User: The target is a DUF5666 domain-containing protein from Corallococcus.
Target sequence: MVDAIYTGMVYSVSSKEVVISDKGTHLPLEIGAGTRVLRDGKAISVTQLKEGEKVRAVVNLVGKSHTREIAVLTGAKARRAAGLR
The binder is an antibody Fv, with VH and VL each numbered sequentially from its first residue.
Starting sequences: VH: DVQLQESGPSLVKPSQTLSLTCSVTGDSVSDQEWSWIRKFPGNRLEYMGYVDYDGDTDYNPSLKSRISITRDTSKNQYYLDLNSVTTEDTATYYCANLITGYWGQGTLVTVSA VL: DIVLTQSPATLSVTPGNSVSLSCRASQSVGKYLHWYQQKSHESPRLLIKYADKLRSGIPSRFSGSGSGTDFTLSINSVETEDFGMYFCQQSGKKVNTFGGGTKLEIK

Computed backbone of the complex, before any changes:
Amino acid sequence: MVDAIYTGMVYSVSSKEVVISDKGTHLPLEIGAGTRVLRDGKAISVTQLKEGEKVRAVVNLVGKSHTREIAVLTGAKARRAAGLR
Amino acid sequence: DVQLQESGPSLVKPSQTLSLTCSVTGDSVSDQEWSWIRKFPGNRLEYMGYVDYDGDTDYNPSLKSRISITRDTSKNQYYLDLNSVTTEDTATYYCANLITGYWGQGTLVTVSA
Amino acid sequence: DIVLTQSPATLSVTPGNSVSLSCRASQSVGKYLHWYQQKSHESPRLLIKYADKLRSGIPSRFSGSGSGTDFTLSINSVETEDFGMYFCQQSGKKVNTFGGGTKLEIK
């Protein structure tokens, strides 16, 4: 199982795609039926993400890449819940 | 309700350092990427650089030897320093978040002897 | 650097008519092309992001299209409040660059 972890800011949002930006690089993330989006530990709709929100994304890289999770990182508590320091 | 406001001198002499402050309300400087952009006479816009949520910077190569962008997260501010200015640096300077599309009102800085 | 060429430089229109503004990039920028409006003595206002995503609060008469090198901002039924400068901006390649602008003015 090969997962990549990305941190960045939400750049654009649609029901099928979230683009995140980090260090001048854009990363389009495909949103599928299995993609979880979390704010404060609770599931939210992907369209509830706001541009500029800092997020952690978990992307499975086996075969065709797909996004497992996008978690909003706001404050130290949210970052710790997402597994970041 | 995010607001950005530029402040600093409106007149700077050649060879001096141009220093501007952007004060941010309604959002945290520590959580976002913050840019400086300038508009020259004749309506040409130039991206100058940013400071990001990690405190890392990226600068337009045309300015790299002269530019510094810094932040003070306790004051919720970020700053532009442009060294060794000439009259060609006369412009309206904007602070902005290019991810969210929020811009300050701009401040005209004239470089003149 | 990516050069963004906007045309026409000036576009005169009678309110109620529709217009299209062009932005052409010197290299592909994918969909990382954005449109701003700037009225006299105001800051730029982001209208369209990511080629075709209309910003919240922007009237639906504005729309964007294109990818790669050729992009269009369309305004259906121009209103008097729409007059001003329009700029495109790319973020697909370092460094971010802006177009030279199109002035939209009353005929």
Structures and outcomes here are a model's likely but untested predictions, not measurements. In the first mutant, VH carries Y53S and T100S. How does it fare against the target compared with the reference, the starting design?

Advisor: It is predicted to fare worse, so the reference stays. In CDR-H2, Y53 packs against target M9 and K54 and hydrogen-bonds to D22. S53 keeps only a hydrogen bond to K54. T100S, in CDR-H3, changes little, with light contact to E51 before and after. VH E33 also loses its packing on M9, while VH D54 gains a salt bridge with K54. Serine is probably too small to replace the tyrosine ring.

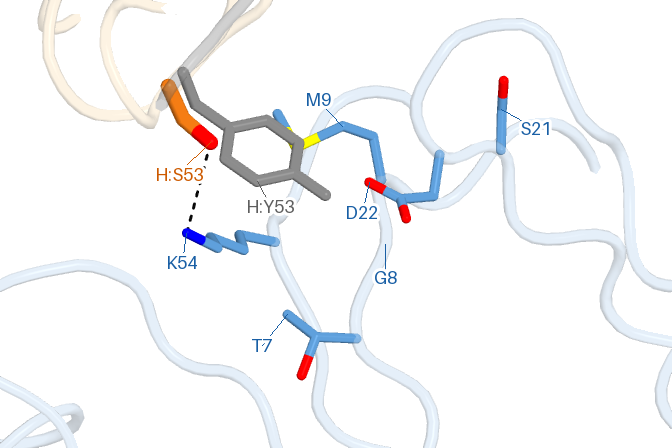
VH Y53S near target M9, D22 and K54, with the old side chain in gray, the new one in orange and the target in blue. These views use one predicted model apiece and draw its polar contacts as dashes; the text follows the consensus of the predictions, so the two can differ.

User: The next mutant has VH D31E and T100I. Would it bind the target less well than the reference?

Advisor: No, it is predicted to bind better, and it becomes the reference. I100 now packs on target G52, where T100 made only slight contact with E51 and G52. In CDR-H1, D31 lightly touches M9, G52 and R79; E31 lightly touches M9 and K54. The larger, greasier isoleucine plausibly helps, but the two substitutions aren't separated.

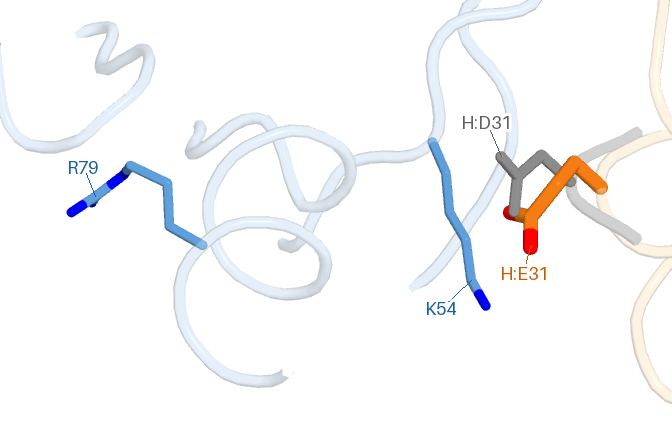
VH D31E, with target K54 and R79.

User: Now VH E33M, D52G and D56G, together with VL Y32F. Could they weaken the interaction with the target?

Advisor: Yes, they likely weaken it by a large margin, and the reference stays. The model can't place this mutant reliably, so only the old contacts can be read. VH D52 and D56 each form a salt bridge with target K23, although D52 also sits near the like-charged D22. VH E33 merely brushes G24, and VL Y32 packs on Y11, V19 and H26. Losing two negative charges opposite K23 is a likely contributor.

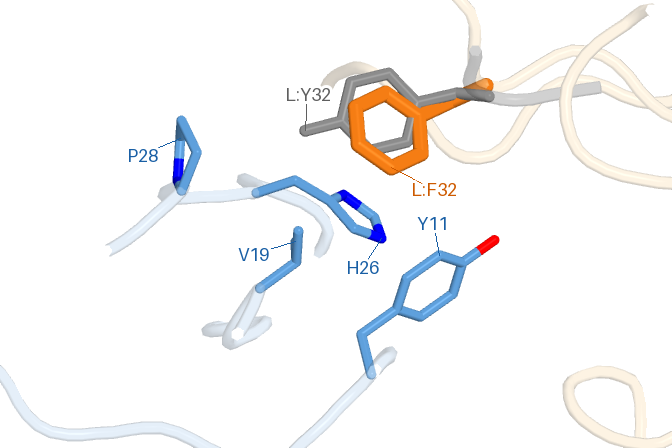
VL Y32F beside target Y11, V19, H26 and P28.

User: In CDR-L3, take VL S91D with G92A. How does this mutant fare against the reference?

Advisor: It is expected to fare better, and it becomes the reference. S91 hydrogen-bonds to target H26 through both its backbone and its side chain. D91 keeps the backbone bond and adds packing and a hydrogen bond to Y11. A92 makes slight contact with G24 and H26, where G92 had no steady contact. The longer, charged side chain at 91 probably helps by engaging Y11, though G92A could contribute.

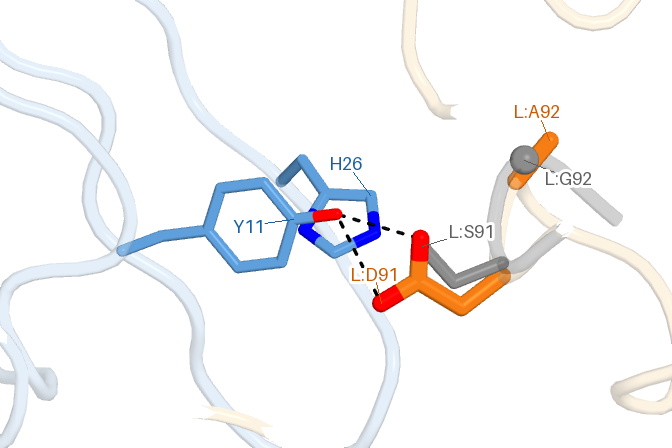
VL S91D and G92A near target Y11 and H26, with the old binder laid onto the new pose.

User: The following mutant combines VH S30A and I99L with VL K93T and V95N. Would it bind less well than the reference?

Advisor: No, the prediction is that it binds better, and it becomes the reference. In CDR-H3, I99 packs on target M9 and Y11; L99 keeps both and adds E51. The other three positions have no steady target contact before or after. Leucine's different branching may suit this patch, but the silent substitutions can't be ruled out as contributors.

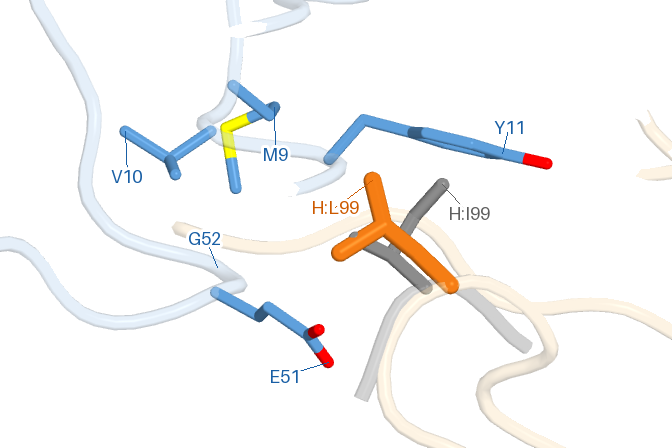
VH I99L among target M9, Y11, E51 and G52.

User: What about VH Y50N and D52V with VL Y32V and K94T? Could they weaken the interaction?

Advisor: Yes, the model expects much weaker binding, and the reference stays. VH Y50 packs on target K23 and hydrogen-bonds to the backbone of G24; N50 has no steady contact. VH V52 only grazes K23, losing D52's salt bridge. VL V32 still packs on Y11 and H26, while T94 loses K94's light contact with K23 and G24. VL Y50 also loses its hydrogen bond to E17. The weakened hold on K23 probably matters, since valine can't pair with its charge.

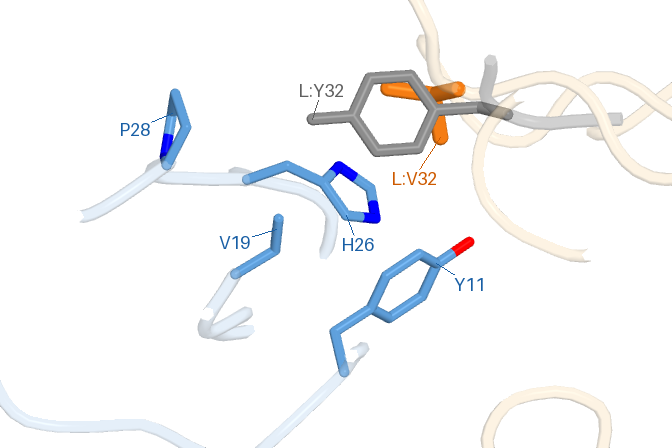
VL Y32V facing target Y11, V19, H26 and P28.

User: Next come VH Q32F and D52W, with VL Y32K and K49V. How does this mutant fare against the reference?

Advisor: Far worse, by prediction; the reference is unchanged. No dependable pose emerges, so the new contacts are unknown. At stake are VH Q32's hydrogen bond to the backbone of target G52, VH D52's salt bridge with K23, and VL Y32's packing on Y11 and H26. VL K49, a framework residue, packs on Y11 and E51, hydrogen-bonds to Y11's backbone and forms a salt bridge with E51. Valine at 49 can't supply that positive charge, one likely cost among several.

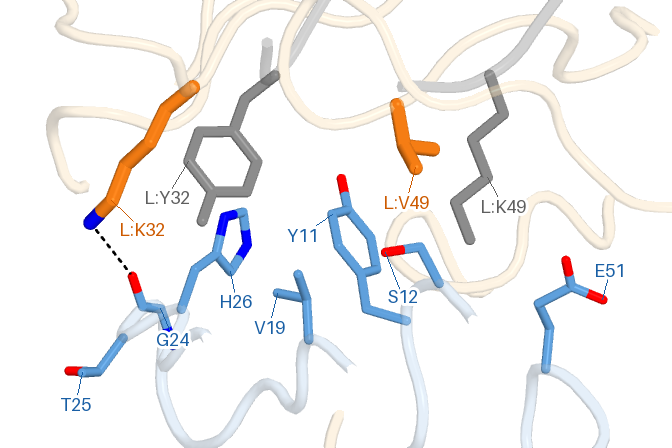
VL Y32K and K49V, with target Y11, H26 and E51 among the residues drawn.

User: Consider VH D54W and I100V alongside VL Y32G and D91T. Would this mutant bind less well than the reference?

Advisor: Yes, much less well, according to the model, so the reference holds. Again the complex can't be placed with confidence. The residues replaced are VH D54, salt-bridged to target K23; VH I100, packed on E51 and G52; VL Y32, packed on Y11 and H26; and VL D91, bonded to Y11 and H26. Y32G removes a whole aromatic ring, which likely hurts, but the four effects can't be separated.

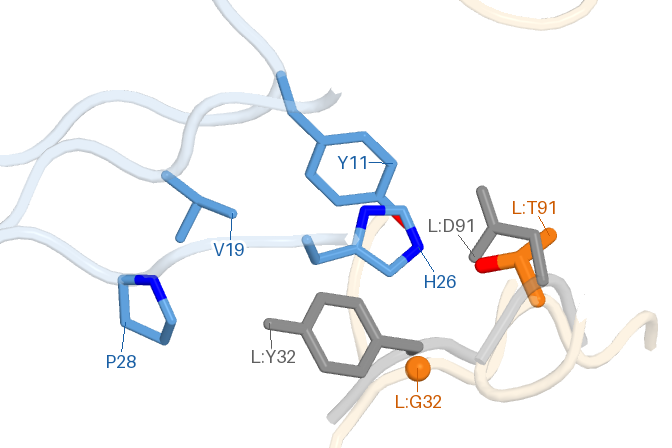
VL Y32G and D91T near target Y11, V19, H26 and P28, laid onto the earlier design's pose.

User: Here VL alone changes, with K53Y and D91I. Could that weaken the interaction?

Advisor: Yes, the predicted loss is large, and the reference stays. The model finds no trustworthy arrangement for the mutant. In the reference, K53 in CDR-L2 packs on target S12, while D91 packs on and hydrogen-bonds to Y11 and holds H26 through its backbone. Isoleucine's side chain can't hydrogen-bond to Y11, a plausible part of the loss.

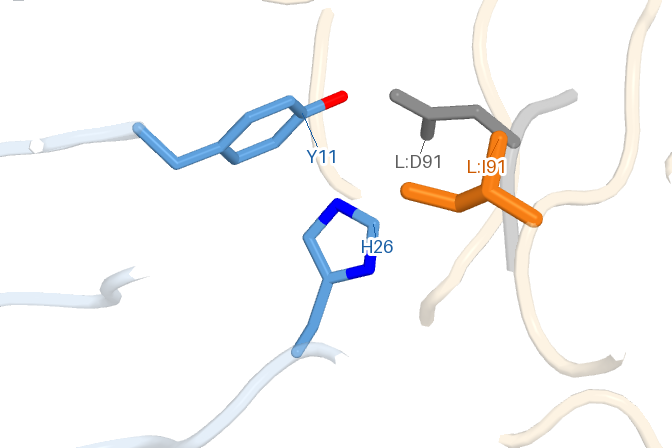
VL D91I beside target Y11 and H26.

User: The next set is VH E31A with VL H34M, A92Q and K94D. How does it compare with the reference?

Advisor: It is predicted to fare far worse, and the reference remains. In CDR-L1, H34 hydrogen-bonds to target Y11, but M34 only brushes it. D94 gains a hydrogen bond to the backbone of G24, where K94 made slight contact with K23 and G24. A31 and Q92 keep the light contacts of the residues they replace. Methionine's lack of a hydrogen-bonding group may matter, but these contacts don't fully explain so large a drop.

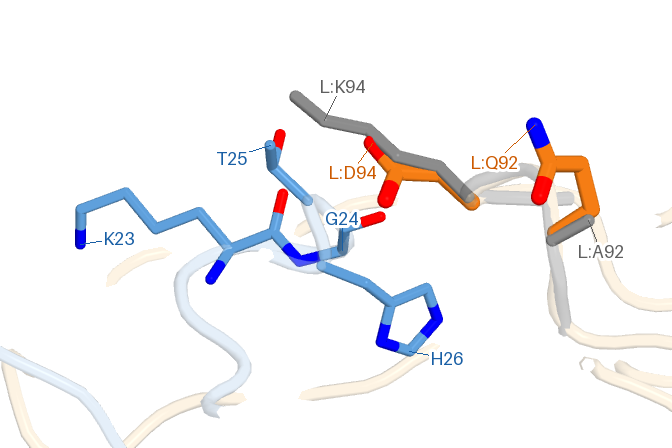
VL A92Q and K94D near target K23, G24 and H26.

User: Take VH Y50K, Y53W and L99I with VL Y32K. Would this mutant bind less well than the reference?

Advisor: Yes, far less well in the model's ranking, and the reference stands. With no reliable pose, only the reference contacts are informative. VH Y50 packs on target K23 and bonds to G24's backbone; VH Y53 engages M9, K54 and D22; VH L99 packs on M9, Y11 and E51; VL Y32 packs on Y11 and H26. Y50K would put a positive charge where the target already has K23, so repulsion is a reasonable suspicion.

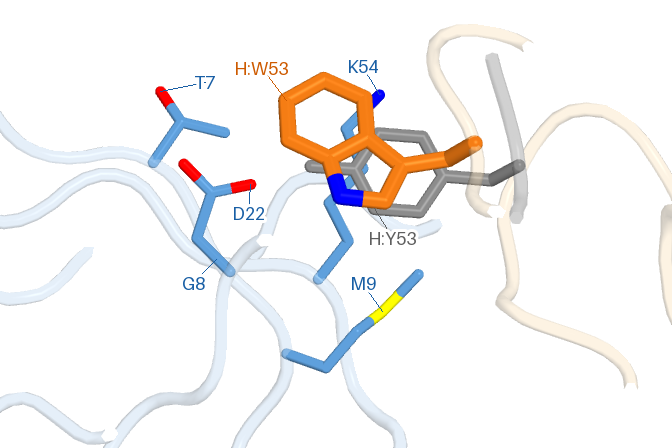
VH Y53W, with target M9, D22 and K54 among the residues drawn.

User: Now VH I100L with VL Y50F, K53L and D91S. Could these weaken the interaction?

Advisor: Yes, a large weakening is predicted, so the reference is kept. VH L100 still packs on target E51 and G52. VL F50 keeps its packing on Y11, S12 and V19 but loses the hydrogen bond to E17, and L53 only grazes S12. S91 bonds to and packs on H26 but gives up Y11. Elsewhere, VH L99 and VL K49 lose packing on E51, VL Y32 loses Y11, and VH D52 comes close to the like-charged D22. The lost polar links to E17 and Y11 probably contribute, in unknown shares.

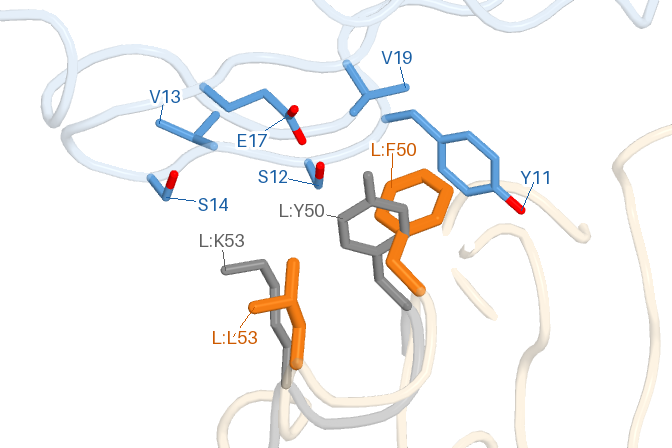
VL Y50F and K53L along target Y11, S12, E17 and V19.

User: Next is VH Y53D with VL Y32H, Y50R and D91L. How does this mutant fare against the reference?

Advisor: Far worse, the model suggests, and the reference stays. VH D53 still packs on target M9 and K54 and gains salt bridges with K54 and R79, but loses the bond to D22. VL H32 packs only on H26, R50 only on Y11, and L91 keeps just the backbone bond to H26. VL K94 gains packing on K23, yet VH L99, VL R55 and VL H34 lose contacts with E51, E51 and Y11 respectively. The new charge pairs apparently don't offset the thinner light-chain contact.

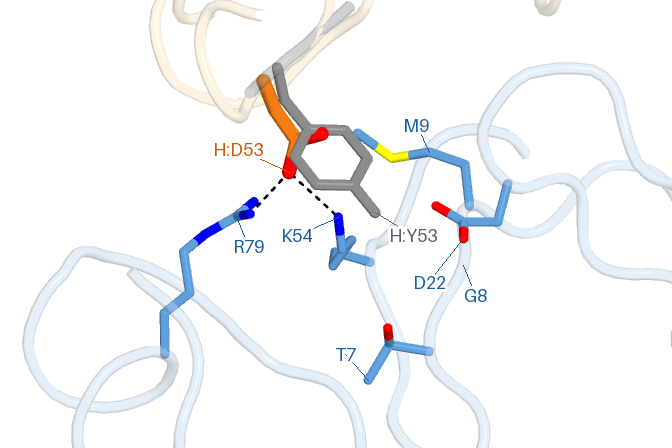
VH Y53D near target M9, D22, K54 and R79.

User: What of VH I100K with VL D91V? Would it bind less well than the reference?

Advisor: Yes, much less well by prediction; the reference doesn't change. The model offers no settled pose. VH I100 normally packs on target E51 and G52, and VL D91 links to Y11 and H26. Valine has no polar side-chain group to bond with Y11, which may explain part of the loss. The effect of I100K can't be isolated.

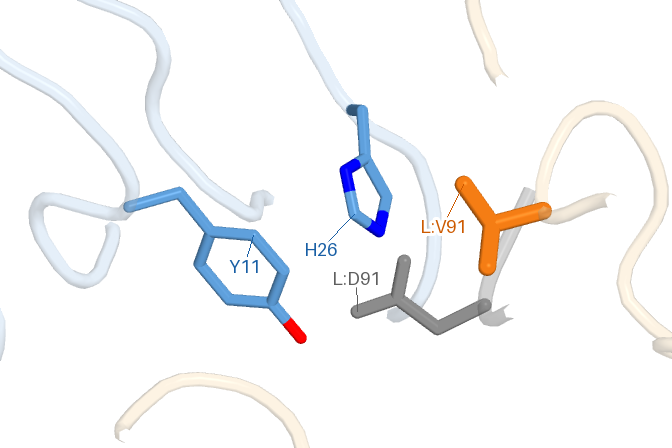
VL D91V against target Y11 and H26.

User: Consider VH Y50H and Y53F with VL Y32H and R55S. Could they weaken the interaction?

Advisor: Yes, they likely weaken it greatly, and the reference remains. The mutant's placement is too uncertain to read. The contacts at risk are VH Y50's with target K23 and G24, VH Y53's with M9, K54 and D22, VL Y32's with Y11 and H26, and the salt bridge from VL R55, in CDR-L2, to E51. Serine can't replace that positive charge, one probable cost among four changes.

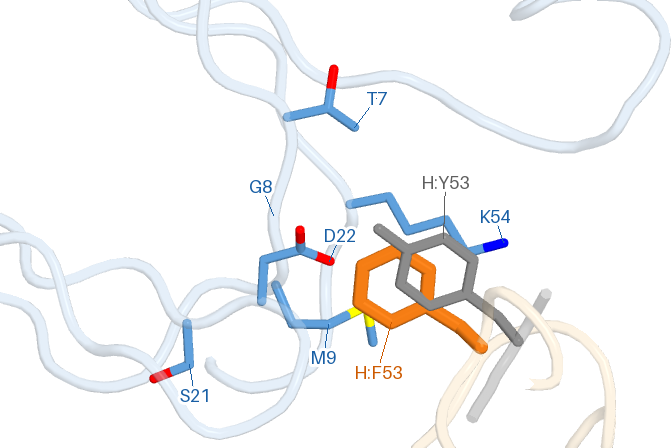
VH Y53F near target M9, D22 and K54, laid onto the earlier design's pose.

User: The next mutant pairs VL Y50F with D91A. How does it fare against the reference?

Advisor: It is expected to fare far worse, so the reference stays. F50 still packs on target Y11 and S12 but loses V19 and the hydrogen bond to E17. A91 retains only the backbone bond to H26, losing all contact with Y11. Both replacements remove polar groups that bond to the target, the likeliest reason, though their shares are unknown.

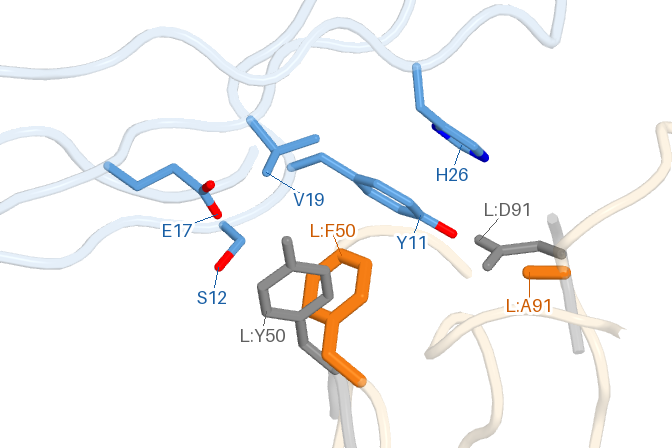
VL Y50F and D91A, with target Y11, E17, V19 and H26 among the residues drawn.

User: Finally for CDR-H2, take VH D52I with Y53D. Would this mutant bind less well than the reference?

Advisor: Yes, less well, the model predicts, and the reference is retained. I52 packs on target K23 but can't form D52's salt bridge. D53 gains a salt bridge with K54 while losing Y53's packing on M9 and K54 and its bond to D22. VH E33 picks up packing on M9. Swapping tyrosine for a negative charge beside D22 is probably unfavorable, even with K54 close by.

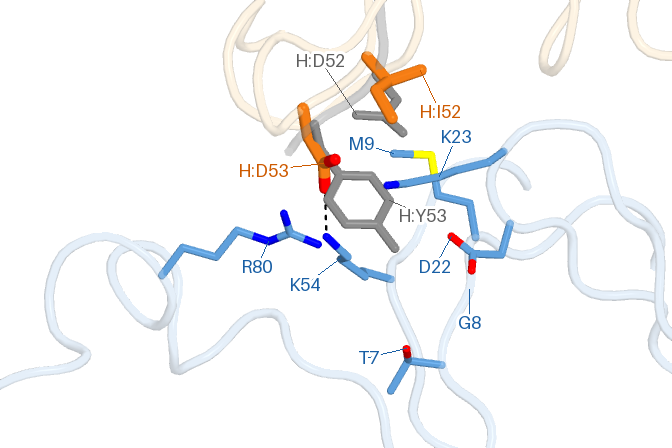
VH D52I and Y53D, with target M9, D22, K23 and K54 among the residues drawn.

User: Which design is best overall, and what does this target want from a binder?

Advisor: The best is the reference set by the S30A, I99L, K93T and V95N mutant. Relative to the start it carries VH S30A, D31E, I99L and T100I, and VL S91D, G92A, K93T and V95N. It is predicted to be far better than the start, with a confidently modelled interface.
Final sequences: VH: DVQLQESGPSLVKPSQTLSLTCSVTGDSVAEQEWSWIRKFPGNRLEYMGYVDYDGDTDYNPSLKSRISITRDTSKNQYYLDLNSVTTEDTATYYCANLLIGYWGQGTLVTVSA VL: DIVLTQSPATLSVTPGNSVSLSCRASQSVGKYLHWYQQKSHESPRLLIKYADKLRSGIPSRFSGSGSGTDFTLSINSVETEDFGMYFCQQDATKNNTFGGGTKLEIK

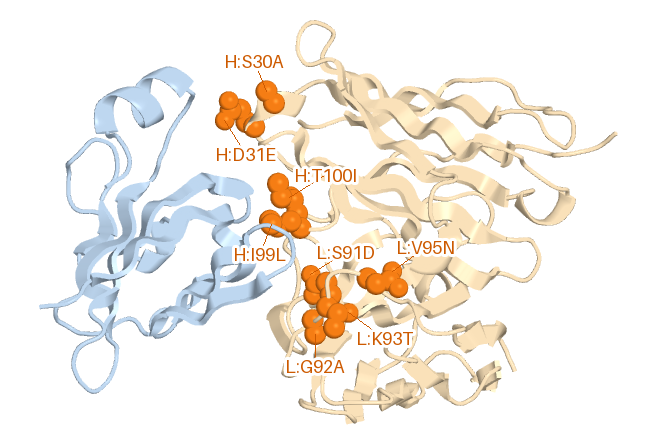
The whole final complex, with the target in pale blue, the binder in pale orange and the side chains that differ from the start as orange spheres.

User: Which positions carry that interface, and what should be avoided?

Advisor: The predictions favor negative charge around target K23, from VH D52, D54 and D56, with VH Y50 packing alongside. VH Y53 suits the patch formed by M9, K54 and D22; serine, aspartate, phenylalanine and tryptophan all appear in losing mutants. VH L99 and I100 favor apolar side chains over M9, Y11, E51 and G52, though even close relatives at 100 sit in losing combinations.

On VL, the predictions favor aromatic Y32 against Y11 and H26, H34 bonded to Y11, and Y50 reaching E17. Positive K49 and R55 suit E51, while K53 adds packing on S12. D91 looks valuable for Y11: every replacement tried there accompanies a large predicted loss.

What to avoid, then, is stripping charge from around K23 or E51, adding positive charge beside K23, or trading the contacting tyrosines for smaller or non-aromatic residues. Nearly all these changes came in groups, so each position's own weight remains uncertain.